# Side-chain recognition of a Nocardioides DUF4259 protein

The target is a DUF4259 domain-containing protein from Nocardioides.

Target sequence: MSVWGTGAFENDEAAAWCDELDDHADPGDFAVRTLRTGDTPGRVVAAASWLAAGVPGVAEPVDGPSTPPITPDAETADAAVEALGAVLTDEPWFGQWADPAERAAARAYVRSVIETWETTIG

Starting minibinder: HLPNFETEEEREAAKKAAKKRGGQAKRALDKAIAQNEAENGPGVLTPEFVAEVESLLPEILAAWIIIHLN

In silico complex, binder last:
């Protein structure tokens, strides 16, 4: 697995996910399925971040999929928080960043996406 | 030379394909920049890095042309 930054789309898993999303006939369904199947951490973070960009007031990522964000379903927030919570416990995922400051930034990014989704619930 | 689209459906499909190819090239470019800076330091232009950038920029430009001409 290659990582080149701490953002949602700065890794090979997320880049491949973006290509799959951009080819999918129903991109919203594909993204939600990524969250619900317990997919790999890079794919989960990519899906949760792309879906979050459909929430009013959340910026669209410049390095994400080319498919425009969609308004997420009411149940998406719970799925995203649950899936992202599992990512936070995946120590091998965060071990890809050798620098402790980068590991902390990668964790903080995931927490920021959780906070975004939790705001939609509250 | 400008693309010639027969229907609105063909035009929208071409724009979607161009957006996808442009996005792929942009992500590959961002990755290449980050890797070059990590290996060689900021602002260093190795022949390998320059060659990779030169392979990606035409895709980004072609995507921009299709998107903005339609």
């Amino acid at each position: 697995m290659s990582v080149w930054g701490t953002g949602a789309f700065e890794n090979d898993e997320a880049a491949a996910w973006c290509d799959e999303l951009d080819d999918h006939a129903d991109p919203g369904d594909f993204a939600v399925r990524t969250l619900r199947t317990g997919d790999t951490p890079g794919r989960v973070v990519a899906a949760a971040s792309w879906l979050a960009a459909g929430v009013p007031g959340v910026a669209e990522p410049v390095d994400g999929p080319s498919t425009p964000p969609i308004t997420p379903d009411a149940e998406t927030a719970d799925a995203a928080v649950e899936a992202l919570g599992a990512v936070l416990t995946d120590e091998p995922w965060f071990g890809q960043w050798a620098d402790p400051a980068e590991r902390a930034a990668a964790r903080a990014y995931v927490r920021s996406v959780i906070e975004t989704w939790e705001t939609t619930i509250g | 030379h400008l693309p010639n689209f027969e229907t609105e459906e063909e035009r929208e499909a071409a724009k979607k394909a161009a957006k996808k190819r442009g996005g792929q090239a942009k992500r590959a470019l961002d990755k290449a920049i980050a890797q070059n800076e990590a290996e060689n330091g900021p602002g260093v232009l190795t022949p390998e890095f320059v060659a990779e950038v030169e392979s990606l920029l035409p895709e980004i430009l072609a995507a921009w042309i299709i998107i903005h001409l339609n």

All structures and effects on binding described here are computed predictions, not measurements.

## The binder's first helix

Lys26Leu ranks worse than the starting design, which serves as the first parent. The change replaces a positive charge on the binder's first helix with a hydrophobic branch. Neither sequence has a reliable placement on the target, so no contact can account for the difference.

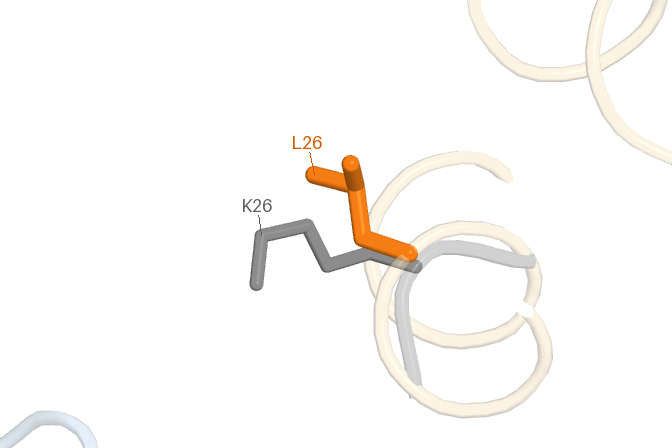
Lys26Leu, with the old binder laid onto the new pose and no target residue close enough to draw; close-ups show the old side chain in gray, the new one in orange and target residues in blue. These views use one predicted model apiece and draw its polar contacts as dashes; only those that persist from model to model count as bonds in the text.

The double change Gly23Leu+Ala34Leu is predicted to weaken binding. Two very small residues on the same helix become leucines, which offer more nonpolar surface but need more room. The binding geometry is uncertain before and after, and the two effects cannot be separated.

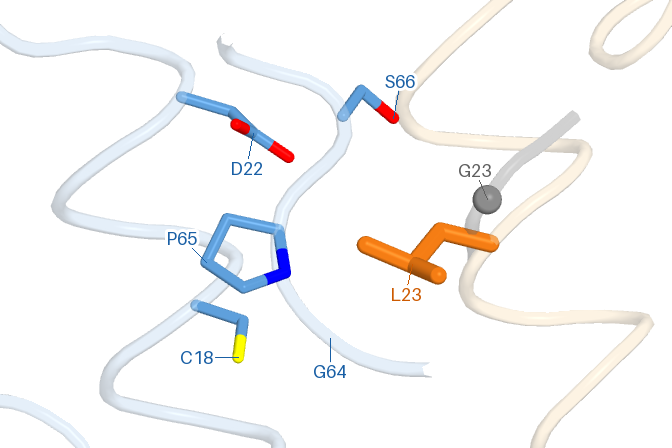
Gly23Leu, with target residues Cys18, Asp22, Gly64, Pro65 and Ser66.

With Lys31Met, the binder is predicted to bind worse. Methionine keeps much of lysine's length and flexibility without its charge. That could be a disadvantage against so acidic a target, but neither version docks convincingly enough to show it.

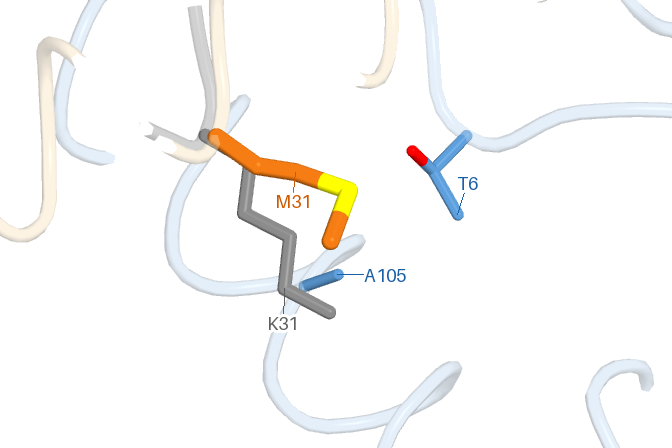
Lys31Met, with the old binder laid onto the new pose and target residues Thr6 and Ala105.

Asp30Glu+Lys31Tyr ranks below the parent. One change lengthens an acidic side chain, and the other exchanges its positive neighbor for an aromatic ring. The complex remains poorly defined and offers no structural explanation. The starting design is still the parent.

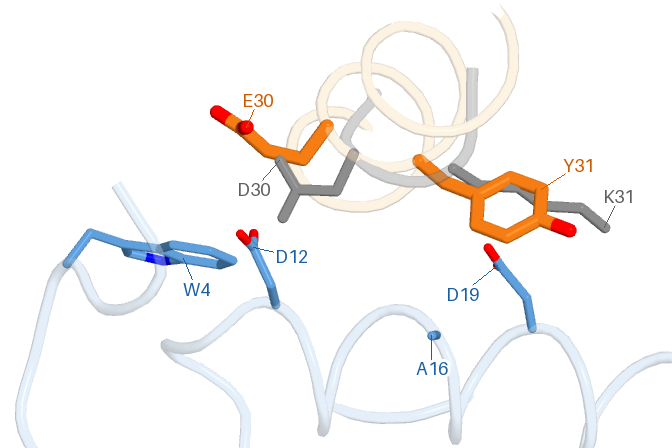
Asp30Glu+Lys31Tyr, with the old binder laid onto the new pose and target residues Trp4, Asp12, Ala16 and Asp19.

## The margins of the interface

Lys19Leu+Glu37Ile is predicted to strengthen binding greatly. Both changes put hydrophobic residues in place of charged ones on the first helix, and the binder now takes up a well-defined position. Its Leu19 makes a backbone hydrogen bond to the target's Ser66, while its Ile37 has no persistent partner on the target.

These contacts do little to explain so large a gain, since a backbone bond does not require leucine. The changes may instead stabilize the binder's own fold, and neither can be credited alone. This mutant becomes the parent.

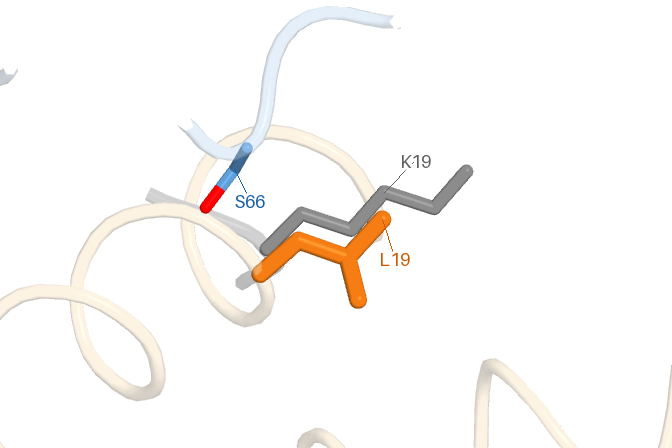
Lys19Leu, with target residue Ser66.

The mutant Leu19Lys+Leu61Ala ranks far worse. The restored Lys19 keeps the backbone hydrogen bond to the target's Ser66, and position 61, on the binder's second helix, makes no lasting target contact as either leucine or alanine. The contacts therefore leave the loss unexplained. Removing two leucines could loosen the binder's internal packing, although their separate contributions are unknown. Both leucines stay.

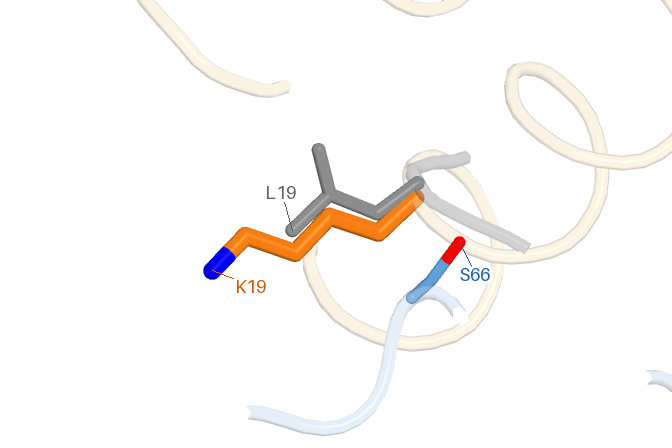
Leu19Lys, with target residue Ser66.

## The target loop from Val62 to Ser66

Gly23Gln is predicted to bind better than its parent. The binder's glycine only grazes the target's Ser66. Glutamine lies against that serine and reaches the backbone of the target's Val62 and Gly64, forming hydrogen bonds to both. Loops often leave peptide groups exposed, and an amide on a flexible arm is well suited to pairing with them.

Elsewhere, the binder's Arg27 gains a hydrogen bond to the backbone of the target's Asp63, while its Leu19 loses the bond to Ser66. The gain plausibly comes from a fuller grip on the loop. Gln23 is carried forward.

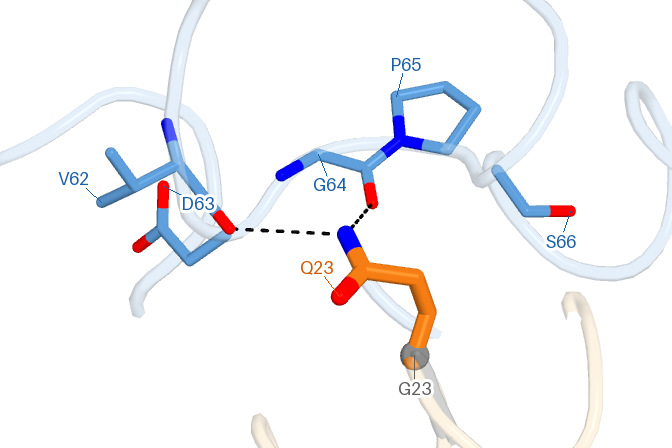
Gly23Gln, with target residues Val62, Asp63, Gly64, Pro65 and Ser66.

Gln23Leu, at the same position, is predicted to weaken binding sharply. Leucine has comparable bulk, but its side chain cannot form the hydrogen bonds that glutamine makes to the target's Val62 and Gly64. The binder no longer settles into a dependable orientation. Filling this space is apparently not enough, because the loop calls for a polar partner.

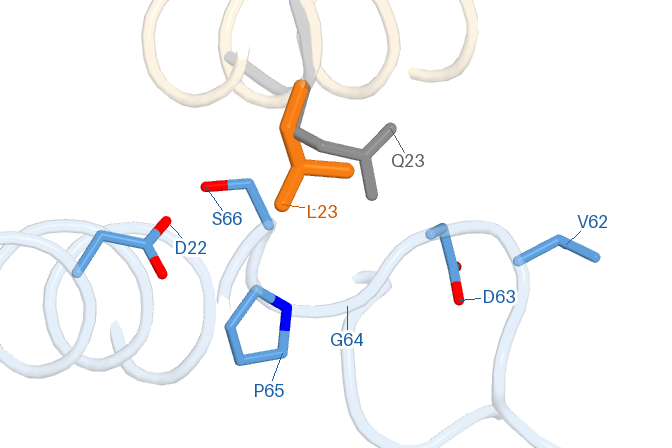
Gln23Leu laid onto the parent's pose, with target residues Asp22, Val62, Asp63, Gly64, Pro65 and Ser66.

## Around the target's Trp4, Asp12 and Asp63

For Lys31Arg, the prediction is much worse binding. The parent's Lys31 does two jobs: it rests against the target's Trp4 and forms a salt bridge with the target's Asp12. Arginine preserves the charge, yet the placement of the binder becomes uncertain. Its longer reach and broad, flat guanidinium group may not suit a site where lysine's slim chain and compact tip serve both partners.

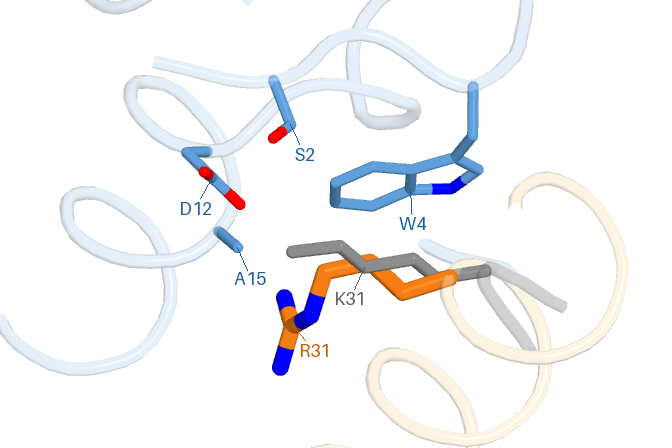
Lys31Arg, with target residues Ser2, Trp4, Asp12 and Ala15.

Asp30Asn ranks better and becomes the new parent. The binder's Asp30 sits close to the target's Asp63, bringing two negative charges together. Asparagine has almost the same shape but is neutral, and it merely brushes the target's Trp4 and Asp63. The likely benefit is relief from repulsion, which shows how a change can help without adding a new bond.

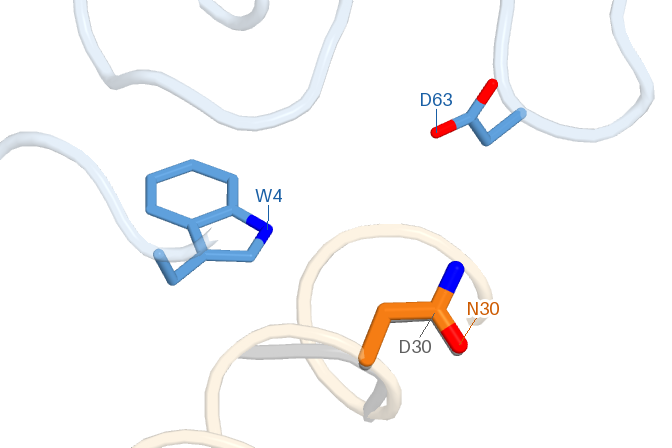
Asp30Asn, with target residues Trp4 and Asp63.

Asn30Tyr+Lys31Phe is predicted to bind far worse. Aromatic rings might seem natural companions for the target's Trp4, but the mutant has no credible docked arrangement. Phenylalanine cannot replace the salt bridge from the binder's Lys31 to the target's Asp12, and tyrosine adds bulk where Asn30 makes only light contact. Either change, or both, could be responsible.

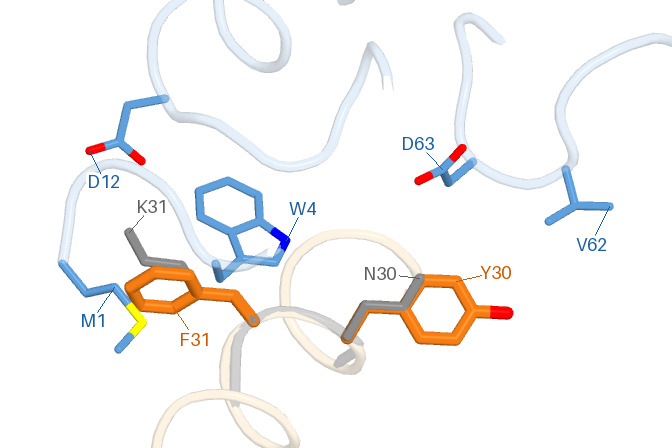
Asn30Tyr+Lys31Phe laid onto the parent's pose, with target residues Met1, Trp4, Asp12, Val62 and Asp63.

## Between the target's acidic helix and its loops

A large drop in predicted binding follows Arg27Tyr. The parent's Arg27 lies against the target's Ala15, Cys18 and Asp63, forms a salt bridge with its Asp19, and hydrogen bonds to the backbone of its Asp63 and Gly64. One binder side chain thus ties the target's helix to the neighboring loop.

Tyrosine offers a packing surface and one hydroxyl, but lacks arginine's charge and its several hydrogen-bond donors. That probably explains why the mutant loses a defined binding mode.

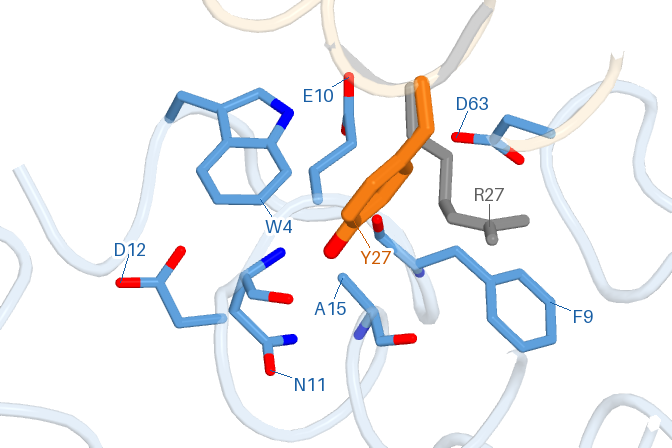
Arg27Tyr laid onto the parent's pose, with target residues Trp4, Phe9, Glu10, Asn11, Asp12, Ala15 and Asp63.

Lys31Asn ranks far below the parent, and its position on the target is unresolved. Asparagine is polar, but it is short and uncharged. It cannot reproduce lysine's salt bridge to the target's Asp12 and has little hydrocarbon to lay against Trp4. The amide that suits binder position 30 is evidently a poor match just one residue along.

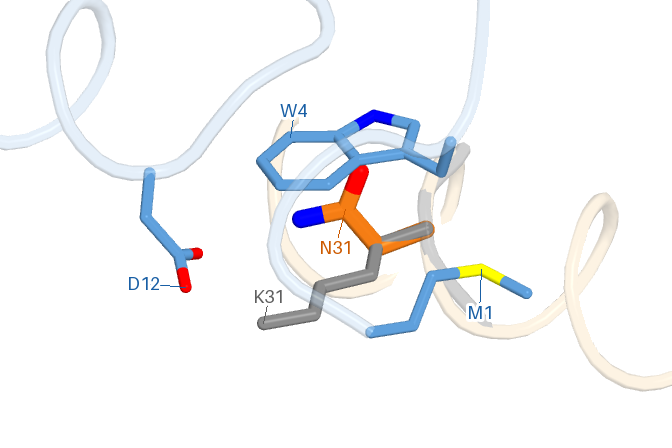
Lys31Asn laid onto the parent's pose, with target residues Met1, Trp4 and Asp12.

Together, Lys16Asn+Arg27Asn are predicted to weaken binding severely, leaving no trustworthy model of the complex. The binder's Lys16 has only glancing contact with the target's Asp22 and Ser66, whereas its Arg27 spans the target's helix and loop. Losing the arginine is the likelier cause, in keeping with Arg27Tyr. However, the mutant removes two positive charges at once and does not isolate either.

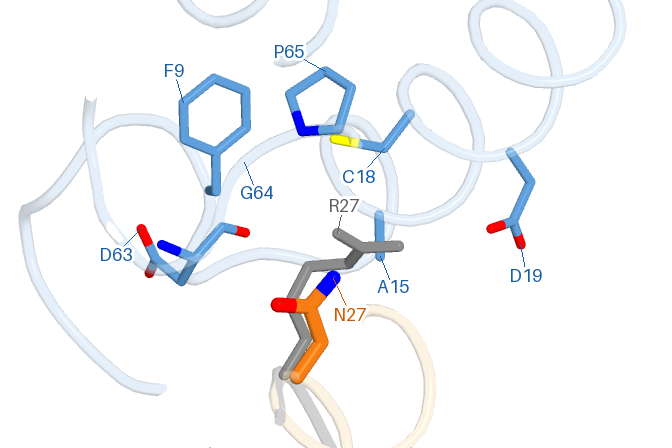
Arg27Asn laid onto the parent's pose, with target residues Phe9, Ala15, Cys18, Asp19, Asp63, Gly64 and Pro65.

The conservative change Gln23Asn is predicted to bind much worse. Asparagine keeps the amide on a chain one carbon shorter and still lies against the target's Ser66. Its hydrogen bonds, however, go to the backbone of the target's Gly64 and Pro65, where glutamine engages Val62 and Gly64. The contacts look similar for so large a loss, which suggests that reach and exact geometry matter as much as the functional group.

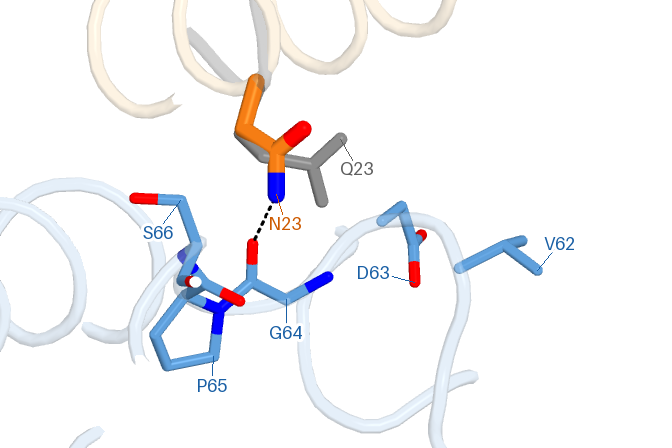
Gln23Asn, with target residues Val62, Asp63, Gly64, Pro65 and Ser66.

## Along the binding face, from Lys20 to Lys31

Leu19Lys+Lys20Asp ranks worse than the parent. Binder position 19 only skims the target's Ser66 with either side chain. The parent's Lys20, in contrast, lies along the target's Asp19 and Asp22 and forms a salt bridge with its Asp23.

Aspartate at binder position 20 gains a hydrogen bond to Ser66, but puts a negative charge beside the target's Asp22 and Asp23. Turning attraction into repulsion is a reasonable explanation for the loss, although removal of Leu19 may also contribute.

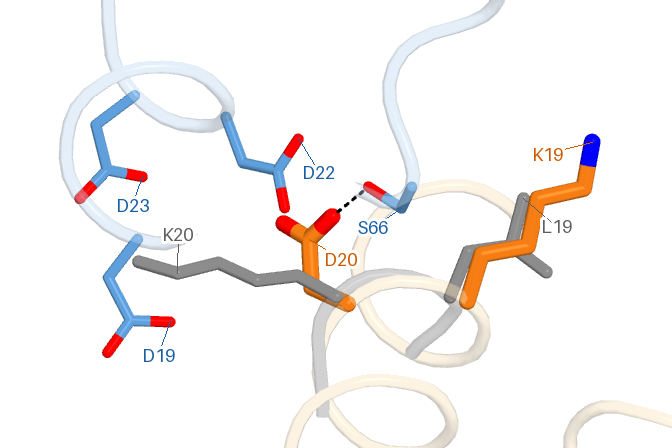
Leu19Lys+Lys20Asp, with target residues Asp19, Asp22, Asp23 and Ser66.

With Lys31Val, predicted binding falls steeply and the docking becomes unreliable. Valine is hydrophobic, but it is short, branched near the backbone and unable to pair with the target's Asp12. It is also less favorable in a helix than lysine. Taken with the arginine and asparagine mutants, this suggests that binder position 31 needs charge, length and a slender shape together.

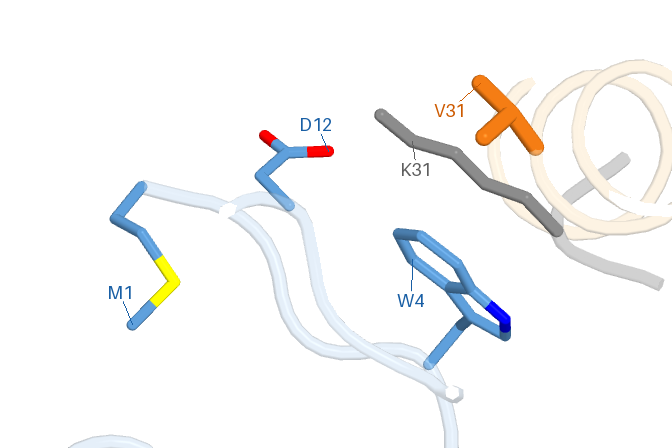
Lys31Val, with target residues Met1, Trp4 and Asp12.

Lys26Arg leaves predicted binding essentially unchanged. The binder's lysine hydrogen bonds to the backbone of the target's Val62, while arginine rests against the neighboring Asp63 instead. One contact seems to compensate for the other, so the exchange that is costly at position 31 is tolerated here. The parent keeps Lys26.

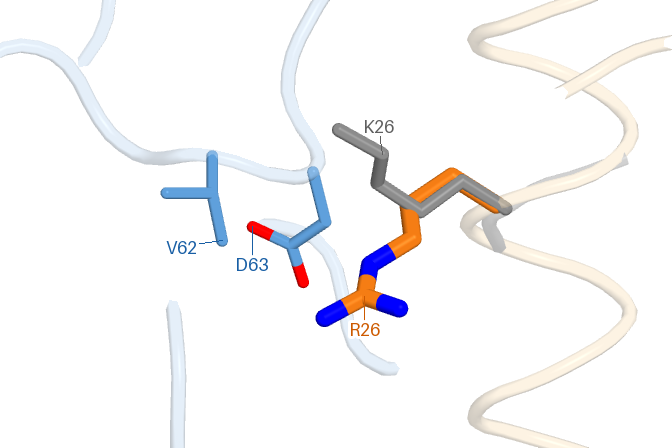
Lys26Arg, with target residues Val62 and Asp63.

## The interface as a whole

The best design carries Lys19Leu+Gly23Gln+Asp30Asn+Glu37Ile. It ranks far better than the starting design and has a confidently modelled interface.

Final minibinder: HLPNFETEEEREAAKKAALKRGQQAKRALNKAIAQNIAENGPGVLTPEFVAEVESLLPEILAAWIIIHLN

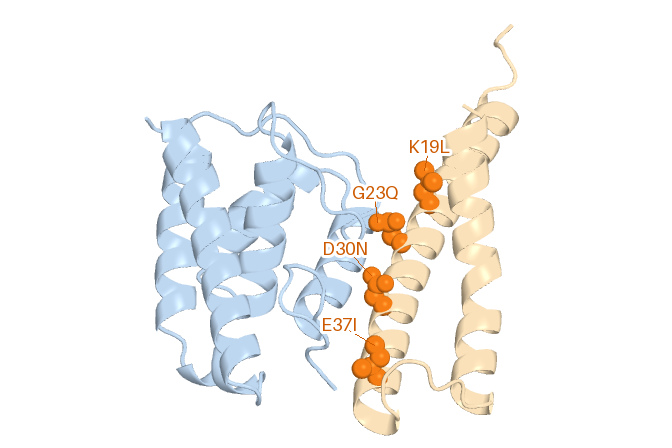
The final complex, with the target in pale blue, the binder in pale orange and the side chains that differ from the start as orange spheres.

The predictions favor a binder that presents long, positive or polar side chains along one face of its first helix. The binder's Lys20, Arg27 and Lys31 pair with the target's Asp23, Asp19 and Asp12, respectively, and each also contributes packing. At position 27, arginine's charge and multiple donors link the target's helix to its loop. At position 31, lysine is preferred to every alternative tried, probably because it fits both Asp12 and Trp4.

Against the backbone of the target's Val62–Ser66 loop, the predictions favor an amide with glutamine's reach at binder position 23. Position 26 accepts lysine or arginine, and position 30 does better with neutral asparagine than with aspartate. The binder's Gln24 hydrogen bonds to the target's Asp19 and its Ala34 sits against Trp4, though neither is tested alone. Leu19 and Ile37 are favored as a pair, for reasons the contacts do not reveal.

The changes to avoid, on these predictions, are those that place negative charge near the target's aspartates, shorten the side chains at binder positions 23, 27 or 31, or replace them with hydrophobic or aromatic groups. Even a close chemical relative can be costly when a side chain has to meet several partners at once.